Researcher: An isoleucine near the target's N-terminus sits among side chains from both antibody chains. The target is an AlpA family transcriptional regulator from Frankiaceae: MGIPKLWTSKDVAGRLKVSSERVRQLSHRDDFPEPVGEVGHIRVWAENDVEEWIAKNRPDKADG

The starting binder is this Fv: VH: QVQLVESGGGVVQPGRSLRLSCAASGFTVSDYTMHWVRQAPGKGLEWVALIWPFGNKAYYADSVKGRFTISRDNSKNTVYLQVNTLRAEDTALYYCARGLQLFDRFELSNFDYWGQGTLVTVSS VL: QSVLTQPPSVSAAPGQMVTISCSGSSSNIGAYEVSWYQHLPGTAPKLLIYDNNKRPSGIPDRFSGSKSGTSVTLGITGLQTGDEADYYCGTYDSNIGEIVFGGGTKLTVL

This is the structural model for those sequences.
């Protein structure tokens, strides 16, 4: 498996068309993907993990 | 002032190994994605490997997977590339490069500082 | 057989303008930001453009980048003899899962 694309909360917010505060709230849900790591205080997710979560939990947003 | 200095290249026979080093100054390597990029004689740039700033997670080009290992020693502020089972096609100038870090975005493909390179020649 | 296609060479006279193209696909340029590098042989490569069209500090505005669909273009105006170098585009490709570069373009300033 190759390099995954990495997303910050800002990238997730852009994908879902919600605020970064809404992403912060989503990130506390038990079913939301774990970040792959953090640099300083910035958490980072793999794009494919977030897309998989969207497909299960927000099918209205899965296409774009 | 950011600086990257590669070392450890040389002339070796096929099947041998070398360890390349990239000594960094002016920044902390553990805060950045660090890369190796190579250029074979008369050819273009080819990405080889990266190591993430977290968890020491590493990724490799298919051409070197299983033979090369990237690593980092934070106490020496140094990145390494262990190059094993060298082949003639591994002959290249090997650059160390730093991934550009944006404040609110993590980018993998932007290399804002590079070293001068260390030459590996695989010759029988 | 680079996944990103660049012309092998371009040339122009001092003071003139040149463009360098880089063509890719939906799995790379069409989806991800592109960087441009200047490489004078015997020196370290240098980042000229990131995020398709942004210049790092210290890069003069006579260097520009643009993106249209699955292609990007580097523009260089007011050519100087010191611009004679190899130029590479680079980006992420999601199908390969690697960072990929174009084959490079040699700029000759005549």
């Amino acid at each position: 498996m190759g390099i995954p694309k990495l997303w910050t909360s800002k990238d997730v917010a852009g994908r879902l068309k919600v605020s970064s505060e809404r992403v912060r709230q989503l990130s506390h849900r038990d079913d939301f993907p774990e970040p792959v790591g953090e640099v300083g205080h910035i958490r980072v997710w793999a794009e494919n993990d977030v897309e998989e979560w969207i497909a299960k939990n927000r099918p209205d947003k899965a296409d774009g | 002032q950011v600086q990257l200095v590669e070392s450890g290249g040389g002339v070796v026979q096929p099947g041998r190994s070398l360890r390349l080093s990239c000594a960094a100054s002016g920044f902390t390597v553990s805060d950045y994605t660090m890369h190796w990029v190579r250029q074979a004689p008369g050819k273009g740039l080819e990405w080889v490997a990266l190591i993430w700033p977290f968890g020491n997670k590493a990724y490799y080009a298919d051409s070197v997977k299983g033979r090369f290992t990237i690593s980092r020693d934070n106490s020496k502020n140094t990145v390494y590339l262990q190059v094993n089972t060298l082949r003639a096609e591994d002959t290249a100038l090997y650059y160390c490069a730093r991934g550009l870090q944006l404040f609110d975005r993590f980018e993998l493909s932007n290399f804002d500082y590079w070293g001068q390179g260390t030459l590996v020649t695989v010759s029988s | 057989q680079s996944v990103l296609t660049q012309p092998p060479s371009v040339s122009a006279a001092p003071g003139q303008m040149v463009t360098i193209s880089c063509s890719g696909s939906s799995s790379n340029i069409g989806a991800y930001e592109v960087s441009w590098y200047q490489h004078l042989p015997g020196t370290a490569p240098k980042l000229l453009i990131y995020d398709n069209n942004k210049r790092p500090s210290g890069i003069p505005d006579r260097f520009s980048g643009s993106k249209s669909g699955t292609s990007v273009t580097l523009g260089i105006t007011g050519l100087q003899t010191g611009d004679e170098a190899d130029y590479y585009c680079g980006t992420y490709d999601s199908n390969i899962g690697e960072i990929v570069f174009g084959g490079g373009t040699k700029l000759t300033v005549l």

How do they meet?

Modeller: Numbering each chain sequentially, that is target I3, surrounded by heavy W47, L50 and Y59 and light Y92, G97 and I99. Heavy W52, P53 and F54 lie against the target strand from V36 to V39. All structures and effects on binding here come from computation, not experiment.

Researcher: Is light G97P+I99V enhancing, neutral or detrimental for affinity?

Modeller: Detrimental, by prediction. Both CDR-L3 residues contact target I3 in the baseline, the glycine through a backbone hydrogen bond and the isoleucine through packing. Proline lacks an amide hydrogen and valine is shorter, so either could loosen that hold, but the variant cannot be placed reliably.

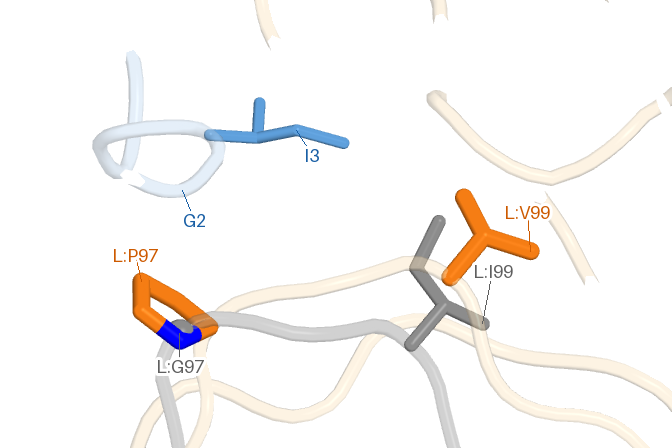
Light G97P+I99V beside target G2 and I3, with old side chains gray, new ones orange and target residues blue. Only one of the repeated predictions is pictured each time, with dashes for its possible hydrogen bonds; the text counts only contacts that most of the models share.

Researcher: Should heavy Y59Q+D104W go into affinity maturation?

Modeller: No; it is predicted to undermine binding. Heavy Y59 covers target G2 to P4, while heavy D104 hydrogen-bonds to target T8 and forms a salt bridge with K10. The new arrangement is uncertain, but losing the ring or the charge may be responsible.

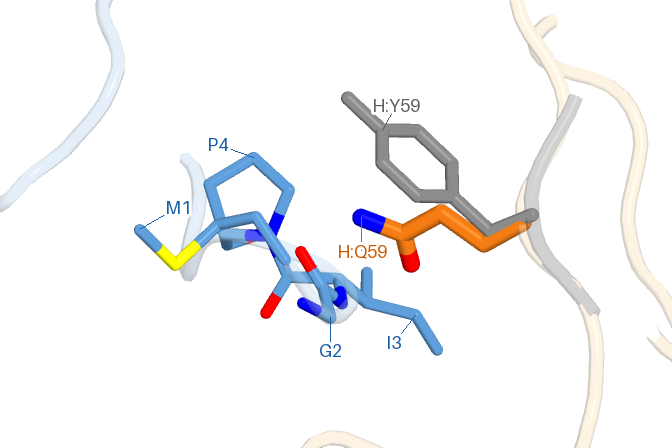
Heavy Y59Q, overlaid on the baseline pose, near target M1 to P4.

Researcher: Heavy L50I+F54Y+Y59K+R105K: keep or toss?

Modeller: Toss; modelled binding worsens greatly. Heavy L50 and Y59 originally flank target I3, heavy F54 rests on the strand, and heavy R105 grazes target T8 and D11. With no dependable pose, I cannot divide the blame.

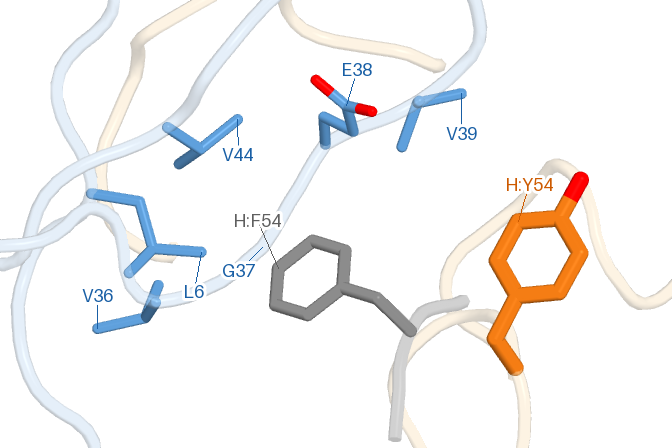
Heavy F54Y, overlaid on the baseline pose, near target L6, V36 to V39 and V44.

Researcher: What would you expect from heavy Y59Q+R105Q?

Modeller: Much weaker predicted binding, without a trustworthy pose. Heavy R105 has little contact to lose, so I suspect the removal of the heavy Y59 ring from the target's N-terminus, though that swap is not isolated.

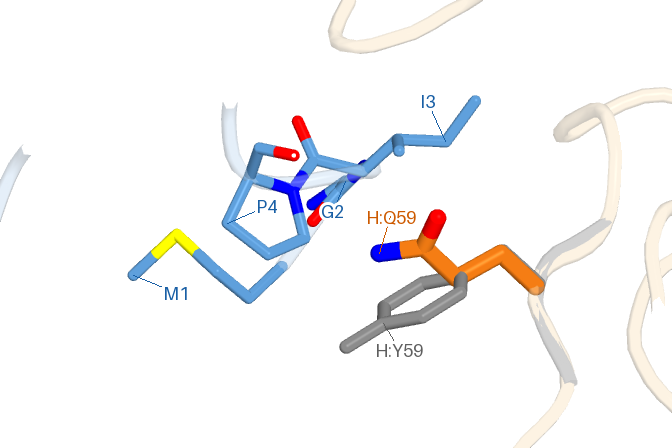
Heavy Y59Q, superimposed on the baseline pose, beside target M1 to P4.

Researcher: Label heavy F103S + light Y92L as gain, loss or neutral.

Modeller: About neutral, as computed, so the baseline stays. Leucine still packs against target I3 but gives up tyrosine's hydrogen bond, and heavy 103 only brushes target I42 either way. New contacts may compensate: heavy W52 hydrogen-bonds to target V36 and reaches V44, and heavy Q101 meets target V39.

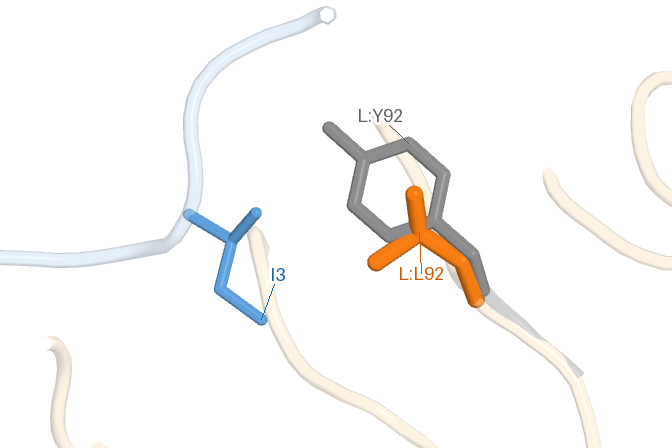
Light Y92L at target I3, with the old binder overlaid on the new pose.

Researcher: How would you classify light Y92M+G97Y?

Modeller: Detrimental to predicted affinity. Both original residues hydrogen-bond to the backbone of target I3. Since the previous variant tolerates losing the light Y92 bond, crowding at light 97 is a plausible cause, but no reliable pose confirms it.

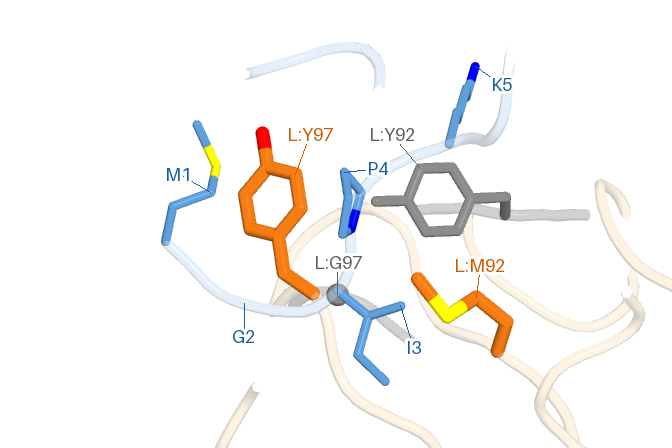
Light Y92M+G97Y beside target M1 to K5.

Researcher: Should heavy P53I+Y59F go forward?

Modeller: No; binding is expected to suffer. Heavy P53 touches target V39, and heavy Y59 the N-terminal segment. Proline may shape CDR-H2, or tyrosine's hydroxyl may matter as well as its ring; the variant's placement is too uncertain to say.

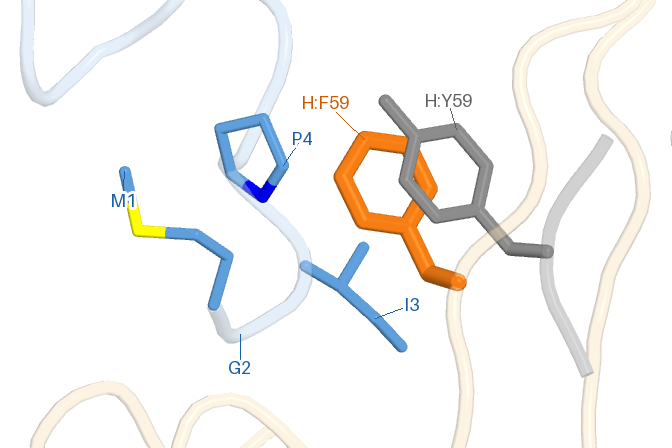
Heavy Y59F beside target M1 to P4.

Researcher: Heavy F103E+L108I + light A31G+S94Y: keep or toss?

Modeller: Keep; predicted binding improves greatly, making this the baseline. Heavy I108 packs against target L6, which leucine only skims, and light Y94 lies against target K5, where serine has no lasting contact. Heavy W52 gains target G37, V39 and V44, while heavy F54 loses G37. Heavy 103 still just brushes target I42, and light 31 stays clear. Better nonpolar packing probably helps, but no single swap can take the credit.

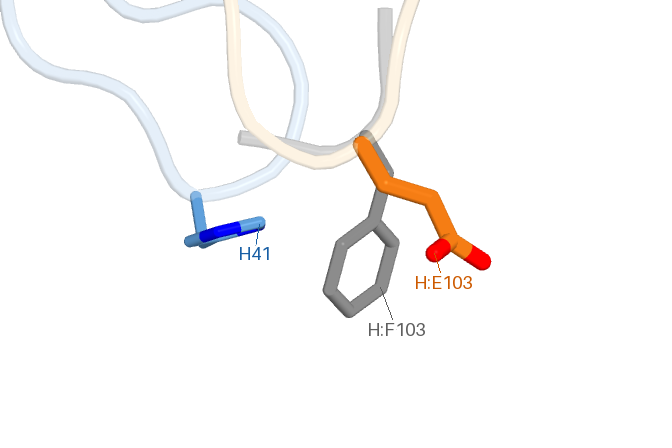
Heavy F103E near target H41, with the old binder overlaid on the new pose.

Researcher: What would heavy W52H + light I99M do to binding?

Modeller: Weaken it sharply, by prediction, leaving no credible pose. Heavy W52 spans target V36, G37, V39 and V44, a nonpolar patch that the smaller, more polar histidine probably covers poorly. Flexible methionine may also fit target I3 less snugly than isoleucine.

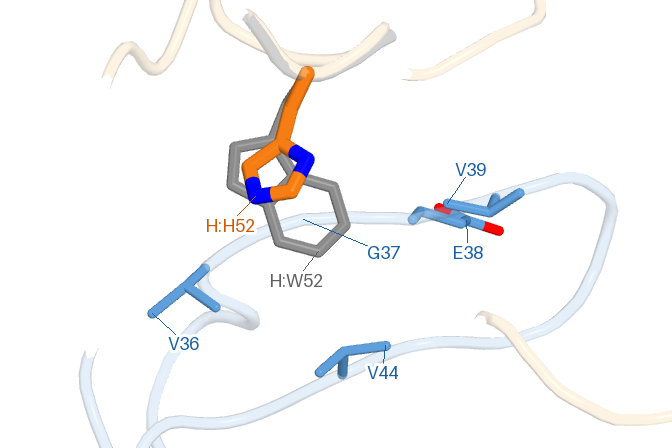
Heavy W52H, overlaid on the baseline pose, near target V36 to V39 and V44.

Researcher: Heavy W52Y + light Y32A+Y92E+G97M: gain, loss or neutral?

Modeller: A large predicted loss. The pose moves, and heavy 52 leaves the valine patch for target P4 and L6. Light 32 loses a faint contact with target K5. Light E92 forms a salt bridge with that lysine but drops tyrosine's packing and its bonds to target P4 and K5. Light M97 trades a backbone bond for packing along target M1 to I3. The new contacts apparently cannot repay the losses.

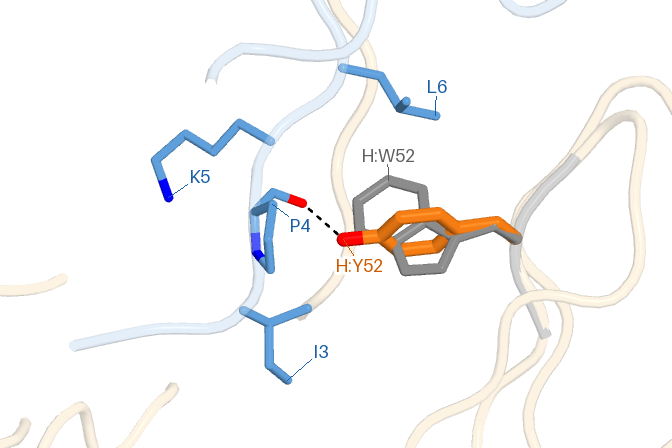
Heavy W52Y near target I3 to L6, with the old binder overlaid on the new pose.

Researcher: Classify the effect of heavy F106V+I108Y.

Modeller: Strongly detrimental in the model. Valine keeps target L6 and V44 but no longer reaches V39. Tyrosine exchanges packing against target L6 for a bond to its backbone and contact with I3. Heavy W52 also loses most of its patch, suggesting these CDR-H3 residues help seat it.

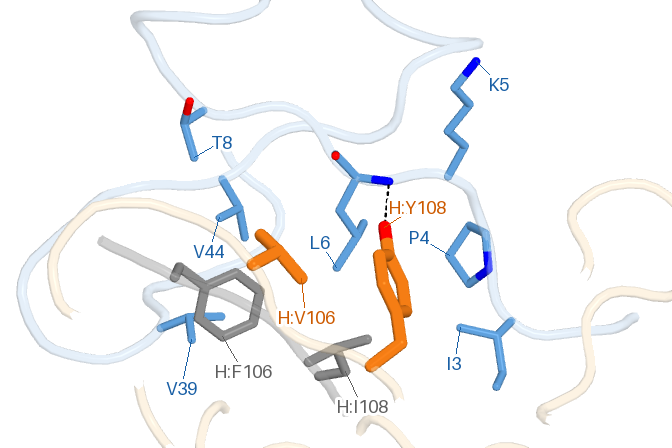
Heavy F106V+I108Y among target I3, L6, V39 and V44.

Researcher: Does heavy F106L + light Y92V belong in affinity maturation?

Modeller: No; computed binding weakens. Leucine retains target L6, V39 and V44, but valine loses all of tyrosine's contacts with target I3 to K5, perhaps because it is too short. The binder also repositions, taking heavy W52 off target G37, V39 and V44.

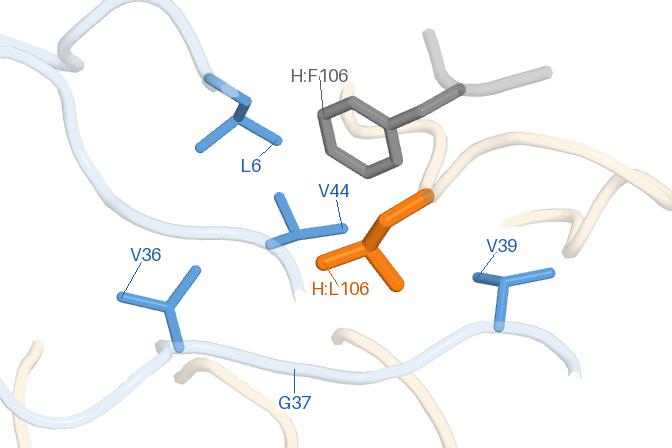
Heavy F106L near target L6, V39 and V44, with the old binder overlaid on the new pose.

Researcher: Keep or toss heavy E103Y+F106Y?

Modeller: Toss; predicted binding is far worse. Heavy 103 remains marginal at target I42, while heavy 106 and W52 both lose target V39. The added hydroxyl at heavy 106 may sit badly among nonpolar side chains.

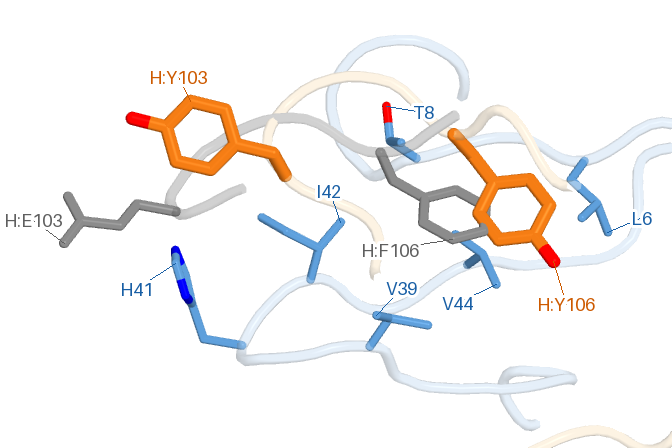
Heavy E103Y+F106Y near target L6, V39, I42 and V44.

Researcher: What do you expect of heavy D104E+F106Y+I108E + light Y94T?

Modeller: I expect much weaker binding. In an altered pose, heavy 106 loses target L6 and V44, light 94 loses target K5, and heavy W52 slips off most of its patch. Heavy 104 merely grazes target T8 and K10 instead of I42. Heavy E108 puts a charge against target L6, probably a poor substitute for isoleucine.

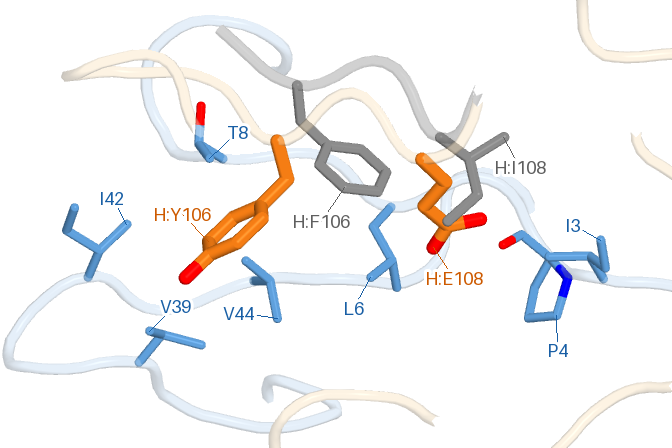
Heavy F106Y+I108E near target L6, V39 and V44, with the old binder overlaid on the new pose.

Researcher: Is heavy T33I+N56G a gain, a loss or neutral?

Modeller: A predicted gain, and the new baseline. In CDR-H1, threonine hardly reaches target V39, whereas the larger, nonpolar isoleucine packs against it. That is the likelier explanation, since heavy 56 has no stable contact before or after, though glycine could help indirectly.

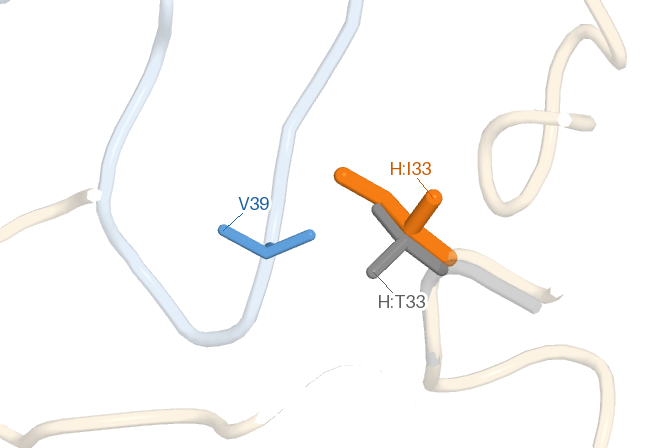
Heavy T33I beside target V39.

Researcher: Should heavy F54G + light G97S be carried forward?

Modeller: Yes; it boosts modelled binding and becomes the baseline. Serine preserves the backbone bond to target I3 and adds packing against G2 and I3, probably because it is small enough to fit. Heavy F54 by now has no persistent contact, nor does glycine. Target M1 leaves heavy K65, meeting heavy Y59 and forming a backbone bond with heavy Y60. Either swap could contribute.

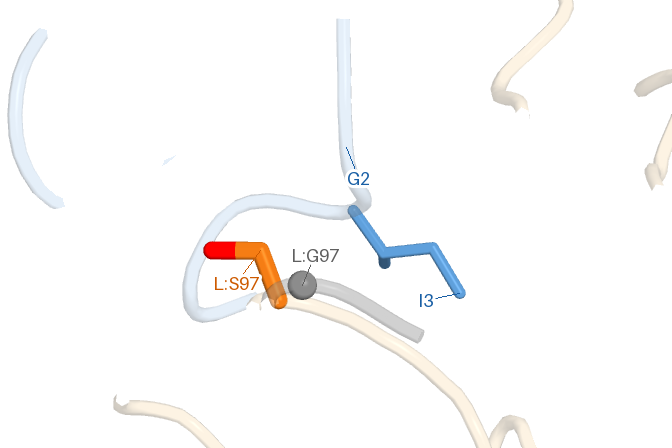
Light G97S beside target G2 and I3.

Researcher: Heavy W52Y + light Y92I: enhancing, neutral or detrimental?

Modeller: Severely detrimental, as predicted. Heavy 52 picks up target L6 but loses E38, V39 and V44, suggesting tyrosine cannot match tryptophan's breadth. Light I92 still touches target I3 but has no hydroxyl for the backbone bonds. The contacts of heavy I33 and Y60 disappear too.

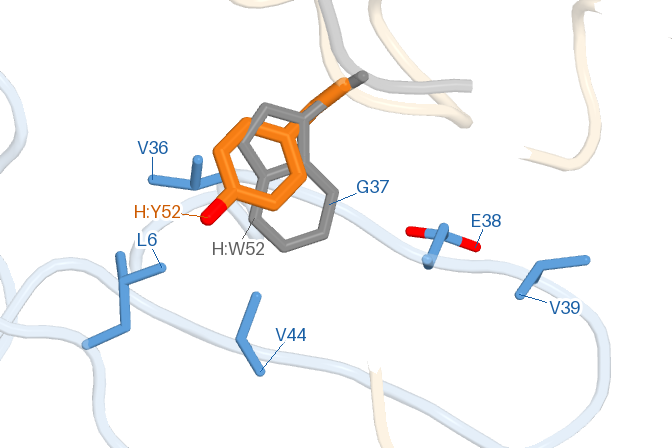
Heavy W52Y near target L6, V36 to V39 and V44.

Researcher: Would you take heavy W52E+E103W into maturation?

Modeller: No; predicted binding falls steeply. Glutamate at heavy 52 loses the whole patch. The binder reorients, with heavy 103 moving from the fringe of target I42 onto I3, L6 and V36, and heavy R105 forming a salt bridge with target D11. Heavy I33, P53 and Q101 all release target V39, which may help outweigh those gains.

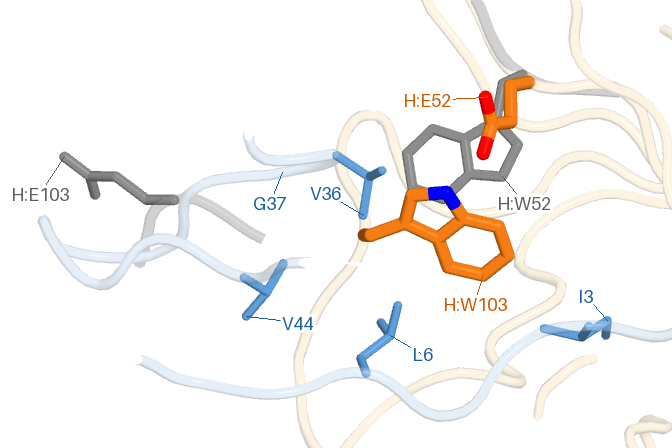
Heavy W52E+E103W near target I3, L6 and V36, with the old binder overlaid on the new pose.

Researcher: Which design is best overall?

Modeller: The one carrying heavy T33I+F54G+N56G+F103E+L108I + light A31G+S94Y+G97S. Its interface is confidently modelled, and its predicted binding is far better than the starting design's: VH: QVQLVESGGGVVQPGRSLRLSCAASGFTVSDYIMHWVRQAPGKGLEWVALIWPGGGKAYYADSVKGRFTISRDNSKNTVYLQVNTLRAEDTALYYCARGLQLEDRFEISNFDYWGQGTLVTVSS VL: QSVLTQPPSVSAAPGQMVTISCSGSSSNIGGYEVSWYQHLPGTAPKLLIYDNNKRPSGIPDRFSGSKSGTSVTLGITGLQTGDEADYYCGTYDYNISEIVFGGGTKLTVL

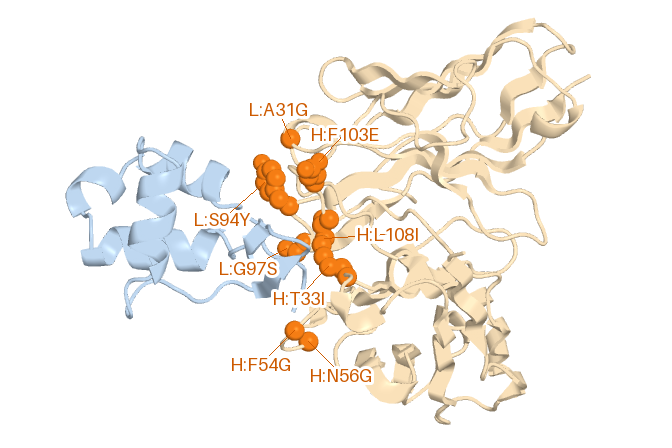
The final complex, with the target pale blue, the binder pale orange and side chains that differ from the start as orange spheres.

Researcher: What does this target want from a binder?

Modeller: The predictions favor holding two regions together. At the N-terminus, target I3 wants a nonpolar enclosure from heavy W47, L50 and Y59 and light I99. The surrounding target backbone takes hydrogen bonds from light Y92, heavy Y60 and a small residue such as serine at light 97, while light Y92 and Y94 lay rings against target K5.

On the patch around target L6, V36, V39 and V44, they favor tryptophan at heavy 52, phenylalanine at heavy 106 and isoleucines at heavy 33 and 108, with heavy P53 and Q101 also against target V39.

Because the swaps come in groups, individual preferences remain inferences. Still, the predictions argue against replacing heavy W52, Y59 or F106, putting proline or bulk at light 97, and trading packing on the valine patch for new salt bridges.